# Side-chain substitutions in a minibinder against a Donghicola LprI-domain protein

A helical surface that mixes aliphatic and charged side chains poses a double problem: a binder must cover the nonpolar patches without stranding the charges beside them. Such a site is offered by the lysozyme inhibitor LprI N-terminal domain-containing protein from Donghicola, approached here with a 66-residue minibinder. All structures and binding outcomes are computed predictions, not assay results.

Target sequence: MTFRMGAVCAVCLAAFMTPATAEVSIEAVDTCLEQAFTAGTNPNECVDQAHQTCGTMPEDMHSASALCFTKAREDWGAGIAAQMDALKAKADDKIMSIAGIEVKYDILSSLLQCDRMEELNRLSDQSGELILRQKAGCESTASGLAYVRLVWRSRSLK

Starting binder: SKEELVELLEEYLEEGDKEKFVEALEELEAAPGGSEAIVEFFFEQFFKIDDYVLFIELAFFAVRQQ

Structure prediction before any mutation:
Amino acid sequence: MTFRMGAVCAVCLAAFMTPATAEVSIEAVDTCLEQAFTAGTNPNECVDQAHQTCGTMPEDMHSASALCFTKAREDWGAGIAAQMDALKAKADDKIMSIAGIEVKYDILSSLLQCDRMEELNRLSDQSGELILRQKAGCESTASGLAYVRLVWRSRSLK
Amino acid sequence: SKEELVELLEEYLEEGDKEKFVEALEELEAAPGGSEAIVEFFFEQFFKIDDYVLFIELAFFAVRQQ
């Protein structure tokens, strides 16, 4: 009881001192995007790079991969929110309104497409776990592409 | 009730409390008439909501009612 209680307290302190581990490092994505902008290459590849851990898990880890992508989607969402806040500091209300509408339609449209992909996949003989992995990956990719598009457009709005 | 859950969604959205917001969405989704209420709430909030973390969660819930 005593040592296990001490270990539980240590774990609690670590949990309070560290945020949940991010699956997507927005800082690393921003570096990738800066390189793509400078080189004139496809910035969407930065999403694939950020998803490498989630997307390369073995076939017997489909549920873990789906969970990885679900956390990645949340990380992209936090990135979008932070980028909108940063844009607010330097853009007028009209630009902010347009950017906000673009982000919202981008997310909505992409999530609807992920549901259609799931419907098509359910017509196959793929396992339910693989279908869920593919859907979670689709949703995270949609959020990542929305982030990339927001950053790319923000660099043009001066 | 459905109406009470929608009022909680509005409160948690204003507070920016993601965990409670998602919990209220889950409860509403399970309630009678909740599916329609989620979609209605999403369209009412679509242009007003500026918390993009909560927007994405709400969009996720609303889309899966389709």
């Amino acid at each position: 009881m005593t040592f296990r209680m001490g270990a539980v307290c240590a774990v609690c302190l670590a949990a309070f001192m560290t945020p949940a581990t991010a699956e997507v490092s927005i800082e690393a994505v921003d570096t990738c995007l800066e390189q793509a902008f400078t080189a004139g290459t496809n910035p969407n590849e930065c999403v694939d790079q950020a998803h490498q851990t989630c997307g390369t898990m073995p076939e017997d880890m489909h549920s873990a991969s789906a969970l990885c992508f679900t956390k990645a989607r949340e990380d992209w969402g936090a990135g979008i929110a932070a980028q909108m806040d940063a844009l607010k500091a330097k853009a007028d209300d009209k630009i902010m309104s347009i950017a906000g509408i673009e982000v919202k339609y981008d997310i909505l449209s992409s999530l609807l497409q992920c549901d259609r992909m799931e419907e098509l996949n359910r017509l196959s003989d793929q396992s339910g776990e693989l279908i869920l992995r593919q859907k979670a990956g689709c949703e995270s990719t949609a959020s990542g592409l929305a982030y990339v598009r927001l950053v790319w457009r923000s660099r043009s709005l001066k | 009730s459905k109406e009470e859950l929608v009022e909680l969604l509005e409160e948690y959205l204003e507070e920016g409390d993601k965990e409670k917001f998602v919990e209220a969405l889950e409860e509403l989704e399970a309630a009678p008439g909740g599916s329609e209420a989620i979609v209605e709430f999403f369209f009412e909030q679509f242009f007003k909501i500026d918390d993009y973390v909560l927007f994405i969660e709400l969009a996720f819930f609303a889309v899966r009612q389709q």

The binder meets the target mainly through helices 3 and 4. Every substitution is made in the binder, and each variant is built on and compared with the current lead, initially the starting design.

## F47E

F47, in helix 3, packs against target I101. F47E is evaluated for its effect on binding, and the prediction is strongly unfavorable. No reliable pose emerges. Losing the nonpolar contact may be more than the starting interface can bear.

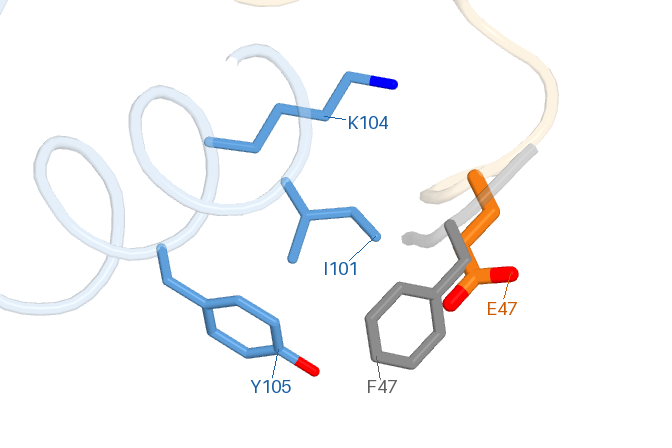
F47E near target I101, K104 and Y105, with the old side chain gray, the new one orange and target residues blue. Each close-up shows one of several predicted models, with close polar atoms joined by dashes; a bond that most other predictions lack is treated as absent in the text.

## F55L

F55, in helix 4, rests on target K104 and I107. The predicted binding of the F55L variant is far weaker than that of the current lead. Its placement is uncertain. Leucine is still hydrophobic, so the ring's size or flat shape probably matters.

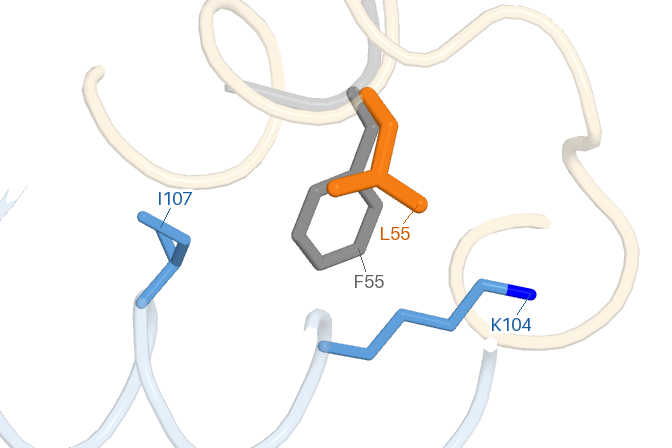
F55L with target K104 and I107.

## F47Y, Y52L and R64Y

F47 contacts target I101. In helix 4, Y52 covers target I80, A81, M84, G100, V103 and K104, while R64 grazes target D115. This variant is expected to leave the binder much less able to bind. With no dependable pose, the three effects cannot be separated.

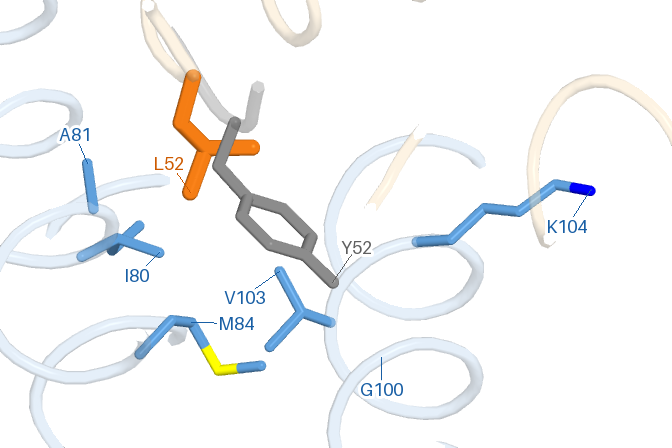
Y52L with target I80, A81, M84, G100, V103 and K104.

## E29D, F47E and F60R

E29, in helix 2, has no steady target contact. F47 lies against target I101, and F60, in helix 4, against target E139. The computed verdict is a gain, and all three substitutions enter the current lead.

R60 forms a salt bridge with target E139 and packs on target R73 and L111, despite sharing the charge of R73. E47 makes a backbone hydrogen bond to target K104, D29 stays out of contact, and binder V53 settles onto target G77 and A78. Arginine plausibly suits an acidic neighbor better than phenylalanine does, although its contribution is not isolated. The effect of F47E, damaging alone, evidently depends on context.

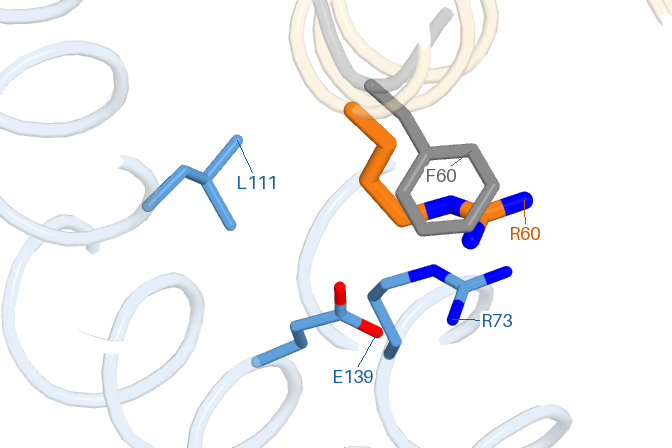
F60R with target R73, L111 and E139.

## I49M, F55H and R60V

Loop residue I49 makes a backbone hydrogen bond to target K104, F55 packs on target K104 and I107, and R60 pairs with target E139. In this binder, the combination sharply reduces predicted binding. No clear pose results. A more polar ring at 55 and the missing charge at 60 are both possible causes.

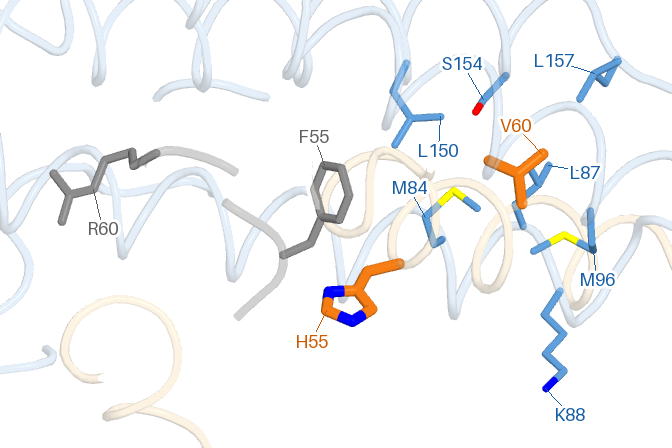
F55H and R60V, with the variant laid onto the earlier design's pose, and target M84, L87, K88, M96, L150, S154 and L157.

## Y52V

Y52 spans target I80, A81, M84, V103 and K104. For Y52V, the computed call is roughly neutral, and tyrosine stays. Valine reaches only target I80 and A81, and binder V53 loses its packing. The contacts do not explain why this costs so little.

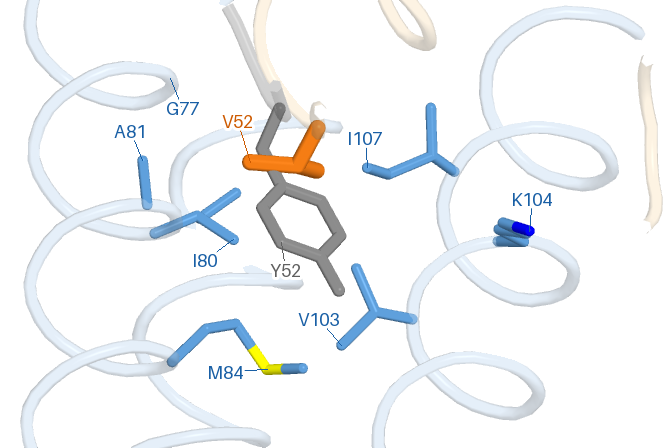
Y52V with target G77, I80, A81, M84, V103, K104 and I107.

## A59K

A59, in helix 4, lightly brushes target L111. Binding of the A59K variant is predicted to be far weaker than that of the current lead. The complex has no trustworthy pose. A long, charged side chain is probably hard to accommodate beside the target's leucines.

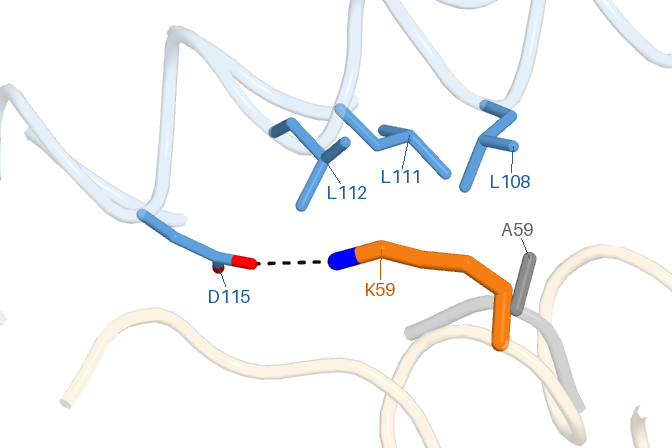
A59K with target L108, L111, L112 and D115.

## E47N, I56H and E57Q

E47 makes a backbone hydrogen bond to target K104. In helix 4, I56 packs on target R73 and I107, and E57 forms a salt bridge with that arginine. The variant is expected to be much less able to bind.

N47 and Q57 keep only glancing contacts. H56 extends to target L111, while binder R60 loses its packing on target R73 and E139. The lost salt bridge at 57 and crowding at 56 could both contribute.

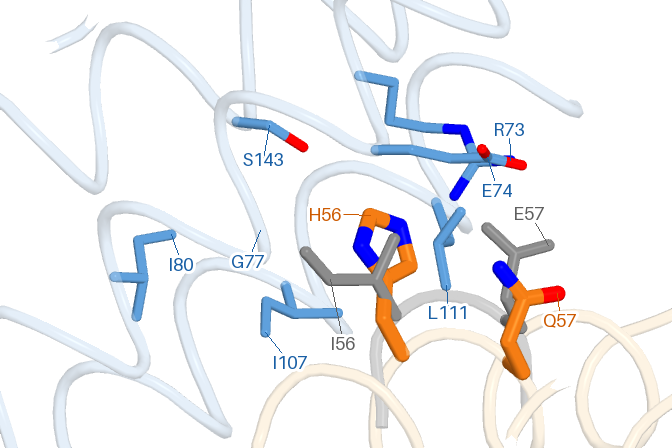
I56H and E57Q with target R73, E74, G77, I80, I107, L111 and S143.

## P32E, D51N and I56F

Loop residues P32 and D51 make no lasting target contact, whereas I56 lies on target R73 and I107. The predicted verdict is a large loss.

E32 and N51 remain out of contact. F56 additionally reaches target L111 and E139, but binder V53 loses target A78 and binder R60 no longer packs on target R73. The ring may displace its neighbors, though this variant alone cannot establish that.

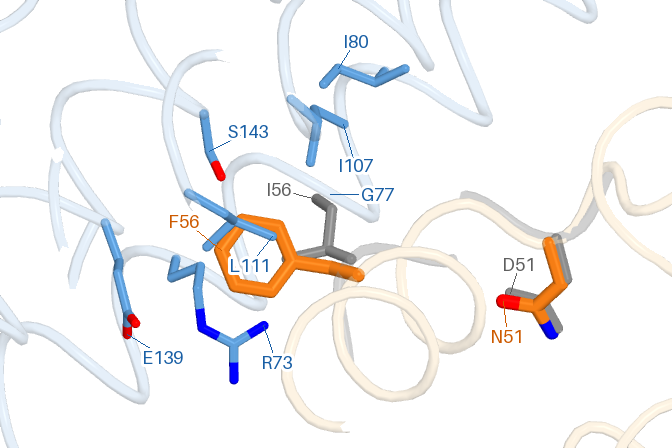
I56F and D51N with target R73, G77, I80, I107, L111, E139 and S143.

## F42V, Y52N and R60D

F42, in helix 3, packs on target L108, Y52 covers the patch around target I80, and R60 pairs with target E139. Together these substitutions greatly reduce modelled binding, leaving no credible pose. Reduced nonpolar packing and an acid facing target E139 are plausible, unseparated causes.

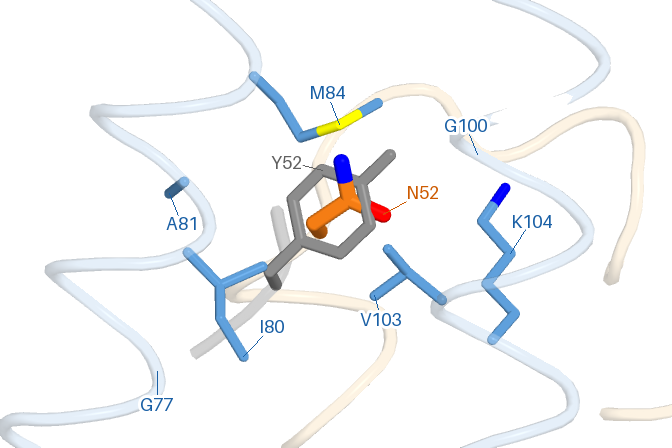
Y52N with target G77, I80, A81, M84, G100, V103 and K104.

## R64K

R64 only skims target D115. The computed call on R64K is favorable, and it joins the current lead.

Lysine touches target D115 just as lightly, but binder Q65 gains a backbone hydrogen bond to that residue and packs on target R116. Binder E57 also no longer sits close to the like charge of target E74. The benefit therefore seems indirect.

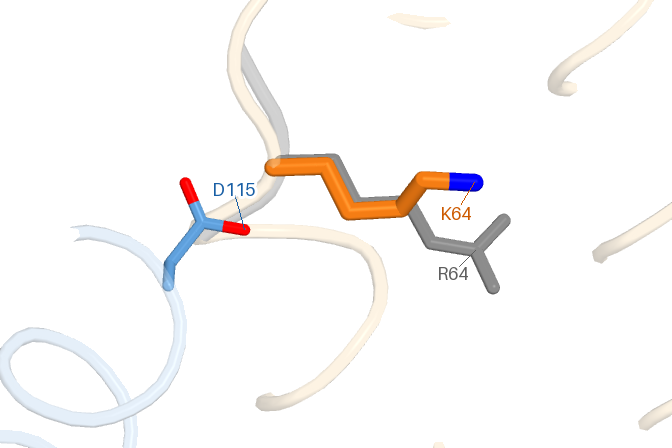
R64K with target D115.

## F43L

F43, in helix 3, has no persistent target contact. The F43L variant's predicted binding is about on par with that of the current lead, which is retained. Leucine also stays clear of the target, which probably explains the indifference.

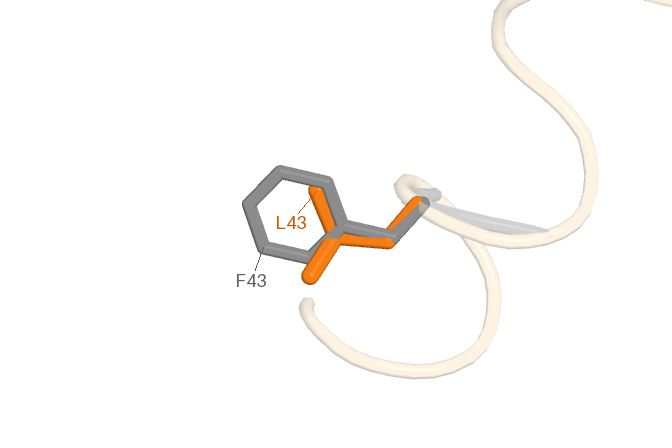
F43L, with no target residue close enough to draw.

## A37S

A37, also in helix 3, lies outside the interface. A37S is expected to leave the binder about as able to bind, and is not carried forward. The added hydroxyl finds no steady partner on the target.

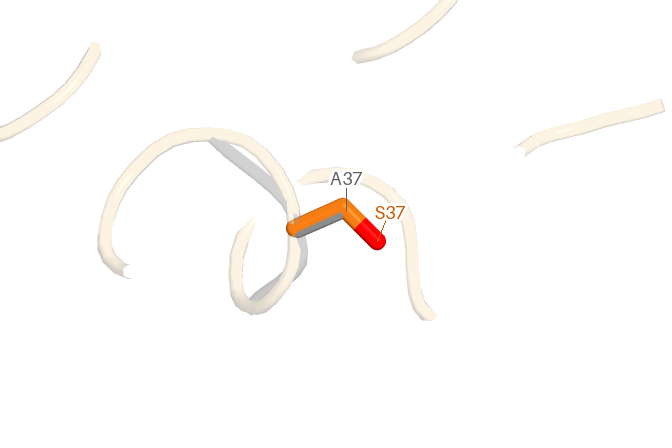
A37S, with no target residue near enough to show.

## V53H

V53, in helix 4, sits against target G77 and A78. The computed verdict on V53H is a loss.

Histidine keeps both contacts and hydrogen-bonds to the backbone of target E74. However, binder R60 loses its salt bridge with target E139, and binder E57 again approaches target E74. A larger side chain over this close-fitting surface may shift the helix enough to outweigh the new bond.

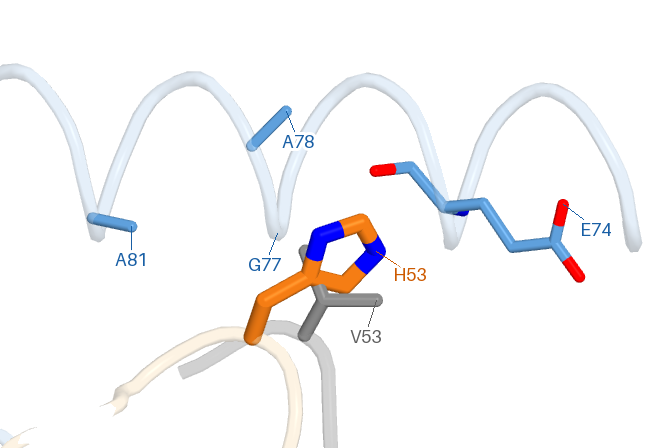
V53H with target E74, G77, A78 and A81.

## I56F

I56 rests on target R73 and I107. In this binder, I56F alone sharply reduces predicted binding.

The ring again adds target L111 and E139, while binder R60 loses its packing on target R73 and E139, and binder V53 loses target A78. The resemblance to the I56H variant suggests that a ring here gains contacts at its neighbors' expense.

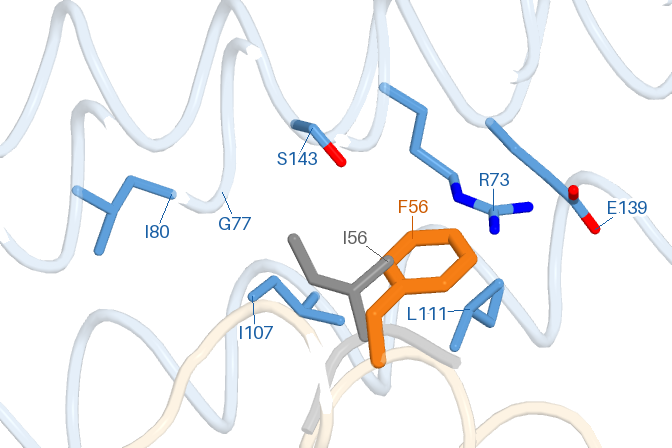
I56F with target R73, G77, I80, I107, L111, E139 and S143.

## A62F

A62, in helix 4, makes no steady target contact. The prediction for A62F is favorable, and it enters the current lead.

F62 packs on target L108 and binder Q66 gains target L112, although binder Q65 gives up target D115 and R116. The ring probably covers nonpolar surface that alanine cannot reach.

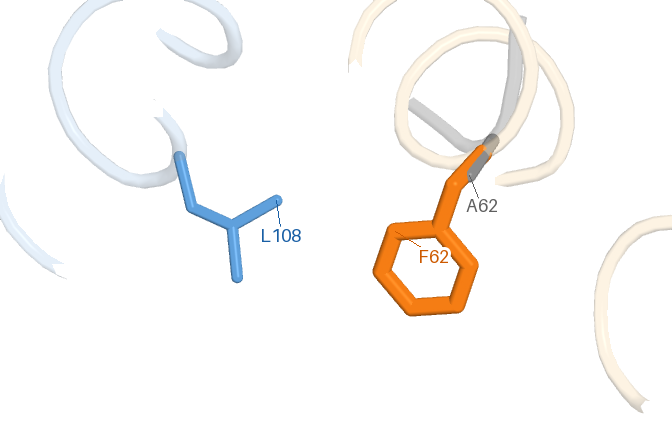
A62F with target L108.

## A59N

A59 lightly touches target L108 and L111. The A59N variant's predicted binding is weaker than that of the current lead, so alanine stays.

Asparagine packs on both leucines, but binder R60 loses target L111. As with lysine, a larger, polar side chain seems ill suited to this hydrophobic spot.

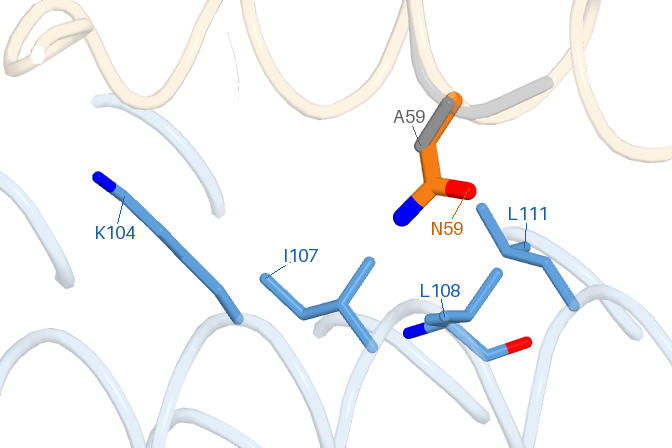
A59N with target K104, I107, L108 and L111.

## The resulting design

The best design overall carries E29D, F47E, F60R, A62F and R64K. Its interface is modelled with confidence, and it is predicted to bind far better than the starting design.

Final binder: SKEELVELLEEYLEEGDKEKFVEALEELDAAPGGSEAIVEFFFEQFEKIDDYVLFIELARFFVKQQ

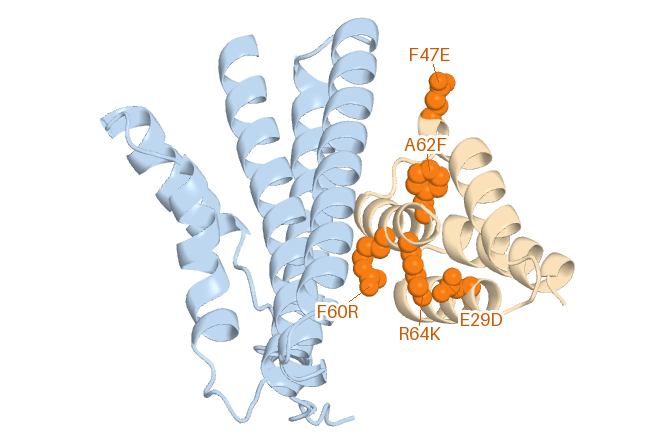
The final complex, target pale blue and binder pale orange, with side chains that differ from the start as orange spheres.

## What the predictions favor

The predictions favor nonpolar coverage of the target's leucines, with binder F42 and F62 on L108 and binder V63 on L111 and L112. Target K104 is held by backbone hydrogen bonds from binder F46 and I49, and by binder F55, where phenylalanine is much preferred to leucine. Binder Y52 covers the patch around target I80, though valine does about as well.

At the edges, binder K18, E57 and R60 supply complementary charges to target E74, R73 and E139, respectively, although none is tested alone. Lysine is preferred to arginine at binder position 64, while positions 37 and 43 tolerate the conservative changes tried.

Where helix 4 lies close to the target, compact nonpolar side chains are favored: valine at 53, isoleucine at 56 and alanine at 59. The predictions argue against rings at 53 and 56 and larger polar residues at 59, even when these add contacts of their own.